Substitutions in a minibinder directed at a Hymenobacter DUF6438 domain-containing protein

The target was a DUF6438 domain-containing protein from Hymenobacter.

Target sequence: MRHFLTLLLAASLCGCAAQAQQVPKPAKKATAAKKPKKQKSKAAAPVEAAPAIIFSRTPCLGRCPHYTASIYPDGRVQYEGFQHAPLEGKREFKISVSTVNTILFQAREMNFAKLPKTYSDGATDLPATSLSIRQAEGPATAVSVESGAPAELTNLLRYVEKQITDGLGVTADQ

Starting binder sequence: SRRRMLEAMFRLLQEWQSYKNMSEEEKQELERLLEQWVENGSEEDKRRFLEYFRELLEKYGSDAEGVYDYFASL

Structure prediction before any mutation:
């Protein structure tokens, strides 16, 4: 039996998802005056006012996809596509909180906040893929990649883009 | 390095909140399959790991679907 992992079960984030909205509605013959139909509790799970992750692809003189997506700690995604984007216009959708936490975890593991702010080899007119990460305990830091990023960052960028395109219902090969 | 990669992947598994509720047998099997994949680098070992991971997701809930998708993307 190999035991490389200790039994230390560190639940990273338990997912403070909003409480279920629950509203059983039995009332029928109540004199249905103005009973407020309840809805749910908005147990005020605090929603971050700023995104935790911003992912962007920049335009170029050719046919480069141009879009941005803001991803919030609760998994909300606000997407806007411009020219050549997989989809044009604004979209909103959700990804799992587990996905958000995986992105944030990978950024911590590679020490994203200490990476160079730009990866480029000096070519002109190349589009960039940009990632901004805000950990719960610090300011946002961002990296822009045209070329030459280390494999860990390239893998993370690909993973984030795939989550966005899957949420849009399109393929990432655009 | 292969060993550092394996250690990072084990740490990512521990982000799974339900991981602590698994039996020791389930934990050991998941870790064994991960280690085989990392050691051999084959698509077959990757598939075996992901299939077992999927079984555990169904049994214990989907609070680690992001982790599964990350491993699948490698």
């Amino acid at each position: 039996m190999r035991h490389f992992l200790t039994l230390l079960l560190a639940a990273s984030l338990c997912g403070c998802a909003a409480q279920a909205q629950q509203v059983p509605k039995p009332a029928k013959k109540a004199t249905a005056a103005k009973k407020p139909k309840k809805q749910k509790s908005k147990a005020a799970a605090p929603v971050e006012a700023a995104p935790a992750i911003i992912f962007s692809r920049t335009p170029c003189l050719g046919r480069c996809p141009h879009y941005t997506a803001s991803i919030y700690p609760d998994g909300r995604v606000q997407y806007e596509g411009f020219q050549h984007a997989p989809l044009e216009g604004k979209r909103e959708f959700k990804i799992s909180v587990s996905t958000v936490n995986t992105i944030l975890f990978q950024a911590r593991e590679m020490n994203f906040a200490k990476l160079p702010k730009t990866y480029s080899d000096g070519a002109t007119d190349l589009p960039a893929t940009s990632l901004s990460i805000r950990q719960a305990e610090g300011p946002a830091t961002a990296v822009s990649v045209e070329s030459g990023a280390p494999a860990e960052l390239t893998n993370l960028l690909r993973y984030v883009e795939k989550q966005i395109t899957d949420g849009l219902g399109v393929t990432a090969d655009q | 390095s292969r060993r550092r990669m394996l250690e990072a992947m084990f740490r990512l598994l521990q982000e799974w909140q339900s991981y602590k509720n698994m039996s020791e047998e389930e934990k050991q099997e998941l870790e064994r399959l991960l280690e085989q994949w990392v050691e051999n680098g084959s698509e077959e070992d990757k598939r075996r790991f992901l299939e077992y991971f999927r079984e555990l997701l169904e049994k214990y809930g989907s609070d680690a679907e992001g982790v599964y998708d990350y491993f699948a993307s490698l």

All structures described here, and all gains, losses and neutral effects, were computed rather than measured.

The first variant combined M5Q and Y70F. In the starting binder, M5 in helix 1 had no stable target contact, while Y70 in helix 5 packed against target T102, Q106 and Y159 and hydrogen-bonded to Q106. For predicted binding, the pair was beneficial, and the variant became the parent. In a shifted pose, Q5 hydrogen-bonded to target Q106, N155 and the backbone of E152, while F70 retained the tyrosine's packing and added L156. Binder A8 and M9 joined the interface, and binder E15 left target F105. Glutamine may have taken over the polar pairing with Q106, leaving the ring to a nonpolar role, but neither substitution was tested alone.

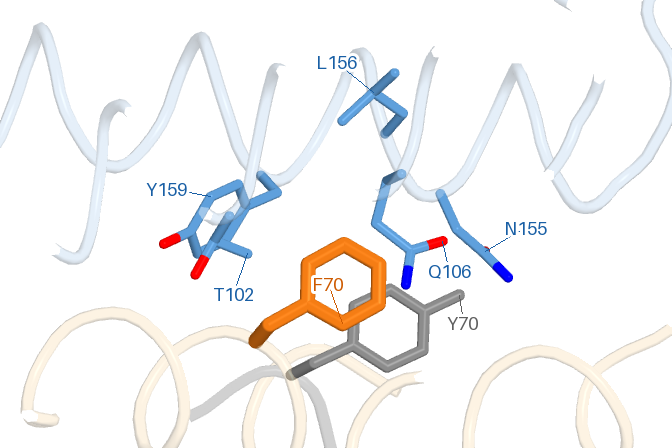
Y70F near target T102, Q106, L156 and Y159, with the old side chain in gray, the new one in orange and target residues in blue. Throughout, dashed lines are the polar contacts of just the one model drawn; the text goes by what most predictions agree on, which may be fewer bonds.

E15K and D69S replaced binder E15, which lay against target A20, and D69, which grazed target Y159 and Q163. Placed in the parent, they appeared highly unfavorable to modelled binding. K15 only brushed target F105, and S69 hydrogen-bonded to Y159. The pose moved, separating binder Q5 from target Q106 and binder A8 from F105, losses that the new hydrogen bonds apparently did not repay.

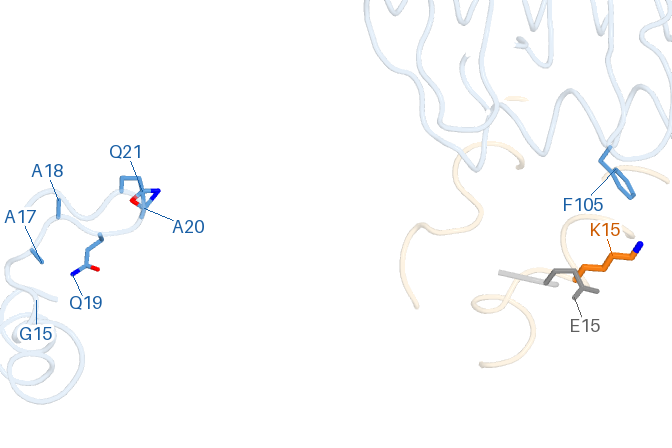
E15K with target A20, F105 and nearby residues.

E35S and F70L changed a helix 3 residue without steady target contact and the ring that rested on target T102, Q106, L156 and Y159. Relative to the parent, the variant sharply reduced predicted binding. No reliable pose emerged. Leucine may have been a poor replacement for the broad aromatic face, although E35S could have contributed.

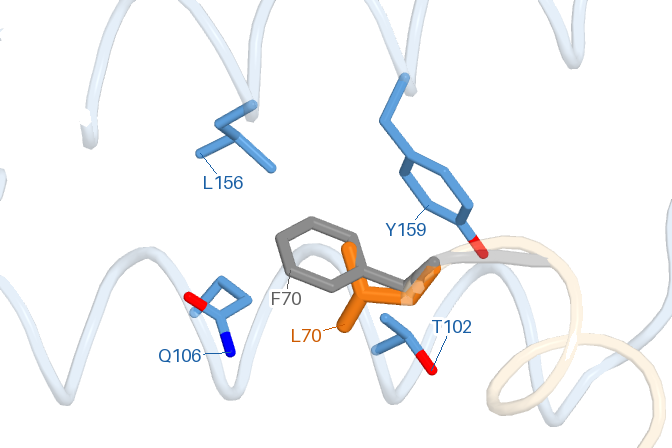
F70L, overlaid on the parent's pose, with target T102, Q106, L156 and Y159.

K20F and Q28R, in binder helices 2 and 3, replaced residues with no persistent target contact. In the prediction, they greatly weakened binding. The complex could not be modelled with confidence, and the parent's contacts offered no explanation.

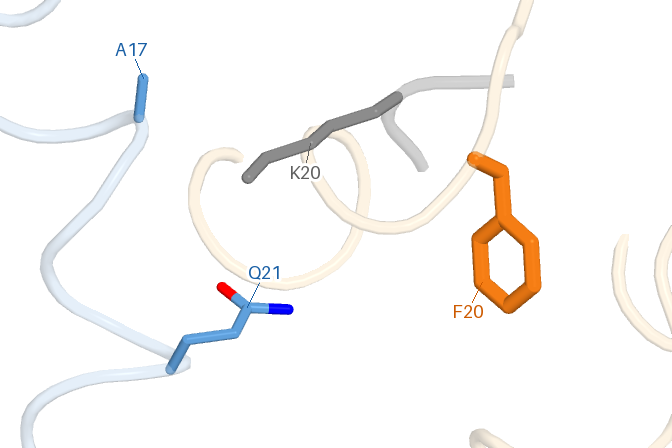
K20F, overlaid on the parent's pose, with target A17 and Q21.

S1Q and G66D altered binder S1, which had a backbone hydrogen bond to target E152, and G66, which had such bonds to target S98 and Y159. As far as predicted binding went, the combination was strongly detrimental. The binder found no dependable placement. Glycine allows close backbone approach, which an aspartate may have disturbed, though the effect of S1Q was not separated.

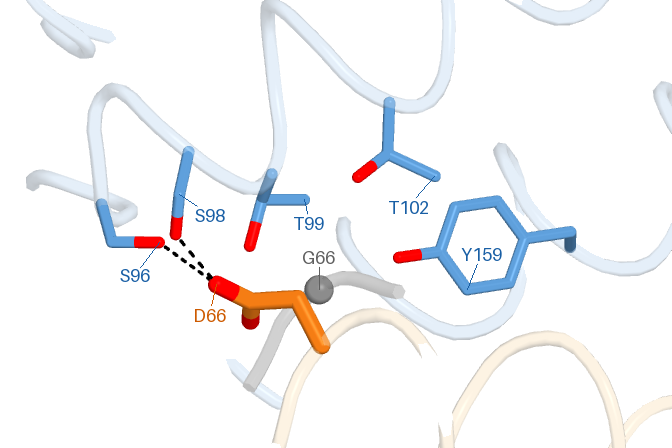
G66D with target S96, S98, T99, T102 and Y159.

S73M replaced a helix 5 serine that made only glancing contact with target R158 and Y159. It proved favorable to computed binding, and the variant became the parent. M73 packed against target N155, R158 and Y159. The long, flexible, nonpolar side chain probably covered the tyrosine ring and the arginine's aliphatic stem, surfaces that serine could scarcely reach.

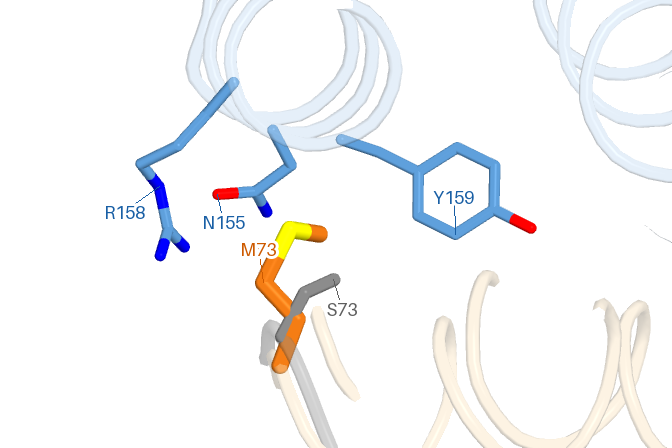
S73M with target N155, R158 and Y159.

M9Y and F70I changed binder M9, which lay on target T102 and Q106, and F70, which shared those partners and also touched Y159. The variant lowered predicted binding far below that of the parent. It yielded no trustworthy pose. A bulky tyrosine and a branched isoleucine might each have spoiled the fit on this shared patch.

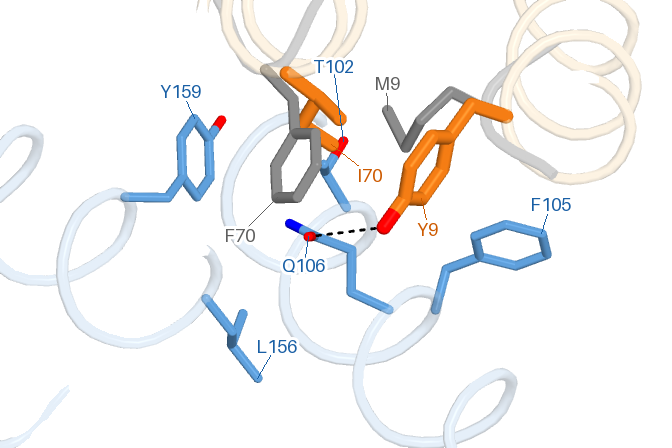
F70I and M9Y with target T102, F105, Q106, L156 and Y159.

M73R exchanged the methionine that rested against target N155, R158 and Y159. In the model, it severely weakened binding. No confident arrangement was obtained. Arginine has the reach of methionine, but its positive charge was presumably unwelcome beside target R158 and K162.

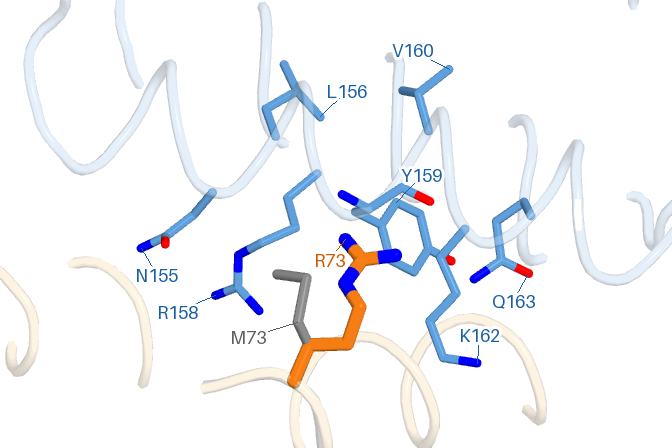
M73R, overlaid on the parent's pose, with target N155, R158, Y159, K162 and their neighbors.

L12Q and G66D replaced binder L12, packed against target T102 and F105, and G66, with its backbone bonds to target S98 and Y159. For expected binding, the pair was highly detrimental. Q12 nevertheless kept the packing and hydrogen-bonded to target T102 and Q106, while D66 hydrogen-bonded to S96, S98 and T99. Meanwhile, binder Q5 lost its bond to target Q106, M9 left T102, and D63 lost its backbone bond to S98. The new polar contacts seemed to displace established ones, and partly burying polar groups may have carried a further cost.

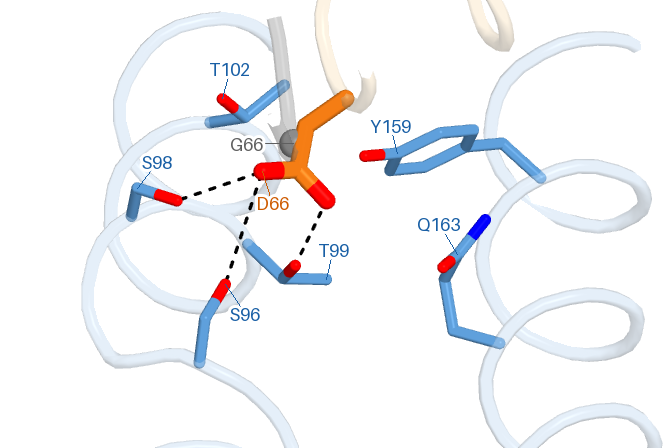
G66D with target S96, S98, T99, T102, Y159 and Q163.

W16H and Q36R changed a binder loop tryptophan that leaned on target S98 and N101, and a helix 3 glutamine with no lasting target contact. In the parent, they appeared highly favorable to predicted binding, and both were carried forward. H16 merely skimmed target S98, R36 made no steady contact, and binder M73 gained a backbone hydrogen bond to target R158. A smaller residue at 16 may have let the binder settle better, but the contacts did not account for so large a gain, and neither substitution could be credited alone.

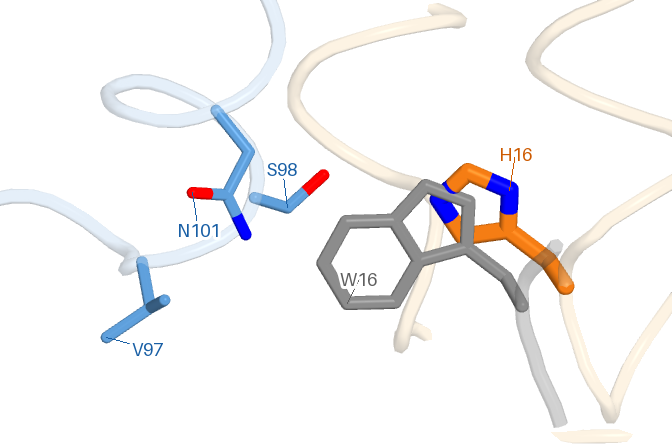
W16H with target V97, S98 and N101.

D63E and L74T affected binder D63, linked to target S98 by a backbone hydrogen bond, and the terminal L74, which packed against target N155. Compared with the parent, the variant greatly reduced computed binding. E63 preserved the bond, but T74 had no stable contact, and binder M73 traded target N155 for K162. The loss of nonpolar cover over N155 was a plausible cause, although D63E was not excluded.

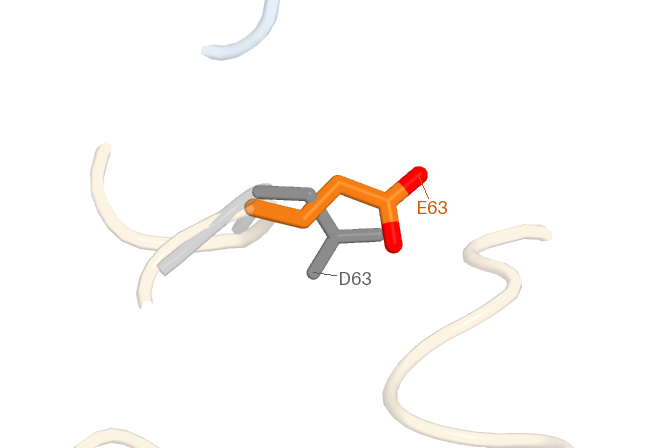
D63E, with the parent overlaid on the new pose and no target residue near enough to be drawn.

V67L and F70M replaced binder V67, which lightly touched target S98 and T102, and F70, seated on T102, Q106, L156 and Y159. Together they were predicted to weaken binding substantially. L67 remained marginal, and M70 did not reach target L156. Binder Q5 lost its bonds to target Q106 and E152, and M73 left N155. Binder D69 engaged target Y159 and Q163 but came close to the like-charged D166. Flexible methionine may have failed to hold the helices in register as the ring had.

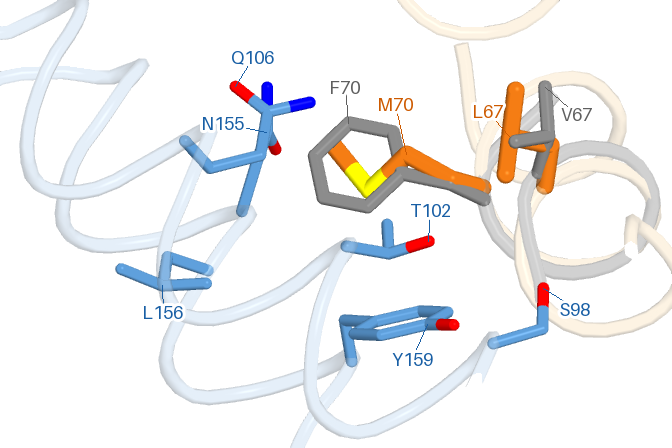
F70M and V67L with target S98, T102, Q106, N155, L156 and Y159.

A64N and G66W enlarged binder A64, in slight contact with target S98, and G66, backbone-bonded to S98 and Y159. In terms of modelled binding, the pair was very detrimental. No convincing pose was found. Tryptophan probably could not fit where glycine had approached so closely, consistent with the results for both G66D variants, although every change at 66 came with a second substitution.

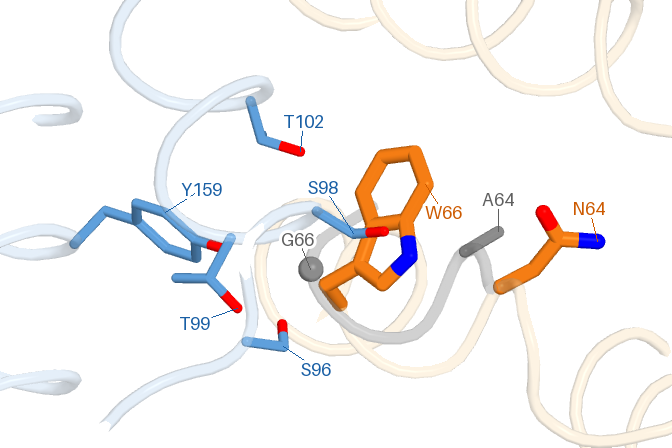
G66W and A64N with target S96, S98, T99, T102 and Y159.

L12A shortened the binder leucine that spanned target T102 and F105. It appeared unfavorable to predicted binding, though the drop was moderate. A12 touched only F105, which gained binder R11 as a partner but lost A8. Leucine's nonpolar bulk was probably needed to bridge the two target residues.

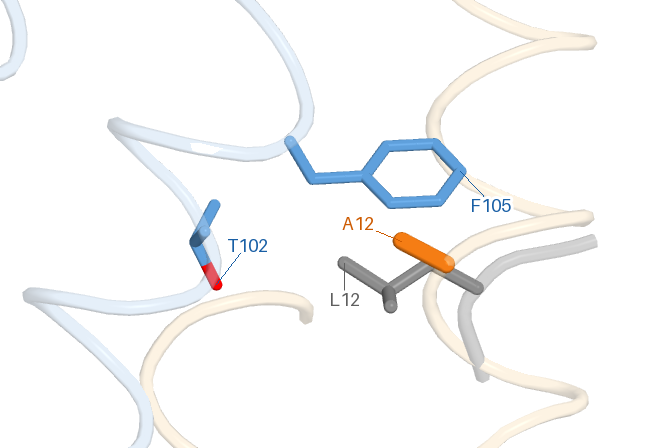
L12A with target T102 and F105.

F70I, made alone, removed the binder ring from target T102, Q106, L156 and Y159. The variant reduced expected binding steeply relative to the parent. It had no reliable pose. This substitution was therefore sufficient for a large loss and, together with the leucine and methionine variants, suggested that the site required a flat aromatic group rather than hydrophobicity alone.

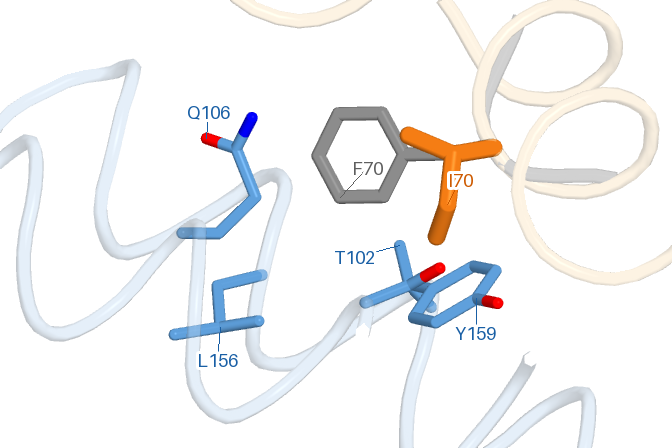
F70I, overlaid on the parent's pose, with target T102, Q106, L156 and Y159.

A64G and F70I trimmed the binder alanine that grazed target S98 and replaced the ring lying on T102, Q106, L156 and Y159. In the calculation, they greatly weakened binding. The pose was again uncertain. Any added loop flexibility evidently did not compensate for the missing ring, and the effect of A64G itself remained unknown.

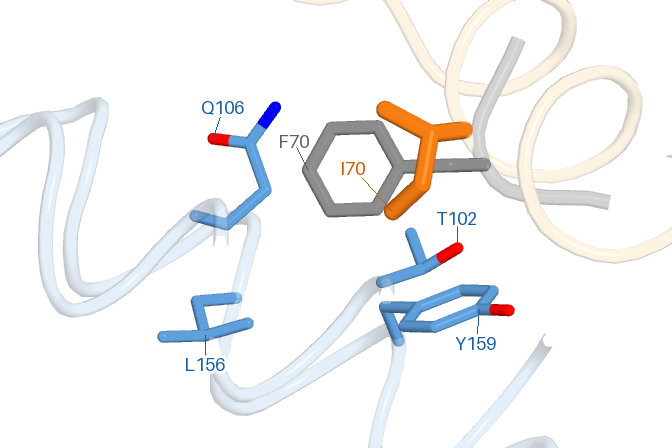
F70I with target T102, Q106, L156 and Y159.

The best design carried M5Q, W16H, Q36R, Y70F and S73M. It had a confidently modelled interface and was predicted to bind far better than the starting binder.

Final binder sequence: SRRRQLEAMFRLLQEHQSYKNMSEEEKQELERLLERWVENGSEEDKRRFLEYFRELLEKYGSDAEGVYDFFAML

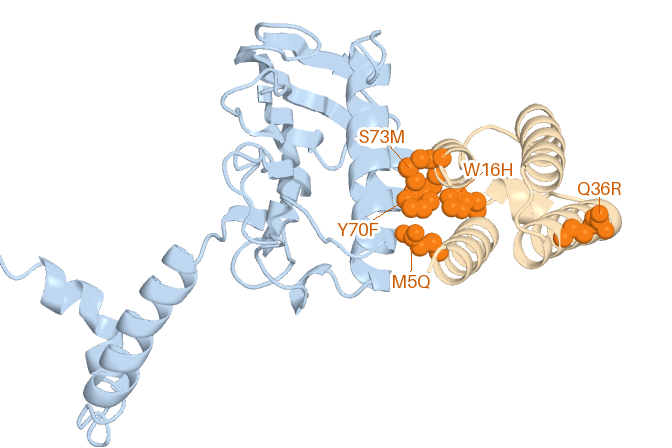
The whole final complex, with the target in pale blue, the binder in pale orange and side chains that differ from the start as orange spheres.

Overall, the predictions favored a binder whose helices 1 and 5 lay across target residues 96–109 and 152–159. Helix 5 needed an aromatic ring at 70, with phenylalanine covering target T102, Q106, L156 and Y159. Methionine was preferred at 73, against target N155, R158 and Y159, and leucine at 74 appeared to help cover N155. Glycine at 66 and the neighboring loop at 63 supplied backbone bonds to target S98, while binder E65 contacted target S96. In helix 1, the favored arrangement had a hydrogen-bonding glutamine at 5 and nonpolar A8, M9 and L12 over the target helix bearing T102 and F105. Binder R4 and R11 formed salt bridges with target E152 and E109, respectively, although neither was varied. Histidine at 16 and arginine at 36 were favored as a pair, for unclear reasons. The predictions disfavored aliphatic residues at 70, arginine at 73 and truncation at 12 and, on the evidence of paired substitutions, larger residues at 66 and new polar contacts gained at the expense of existing ones.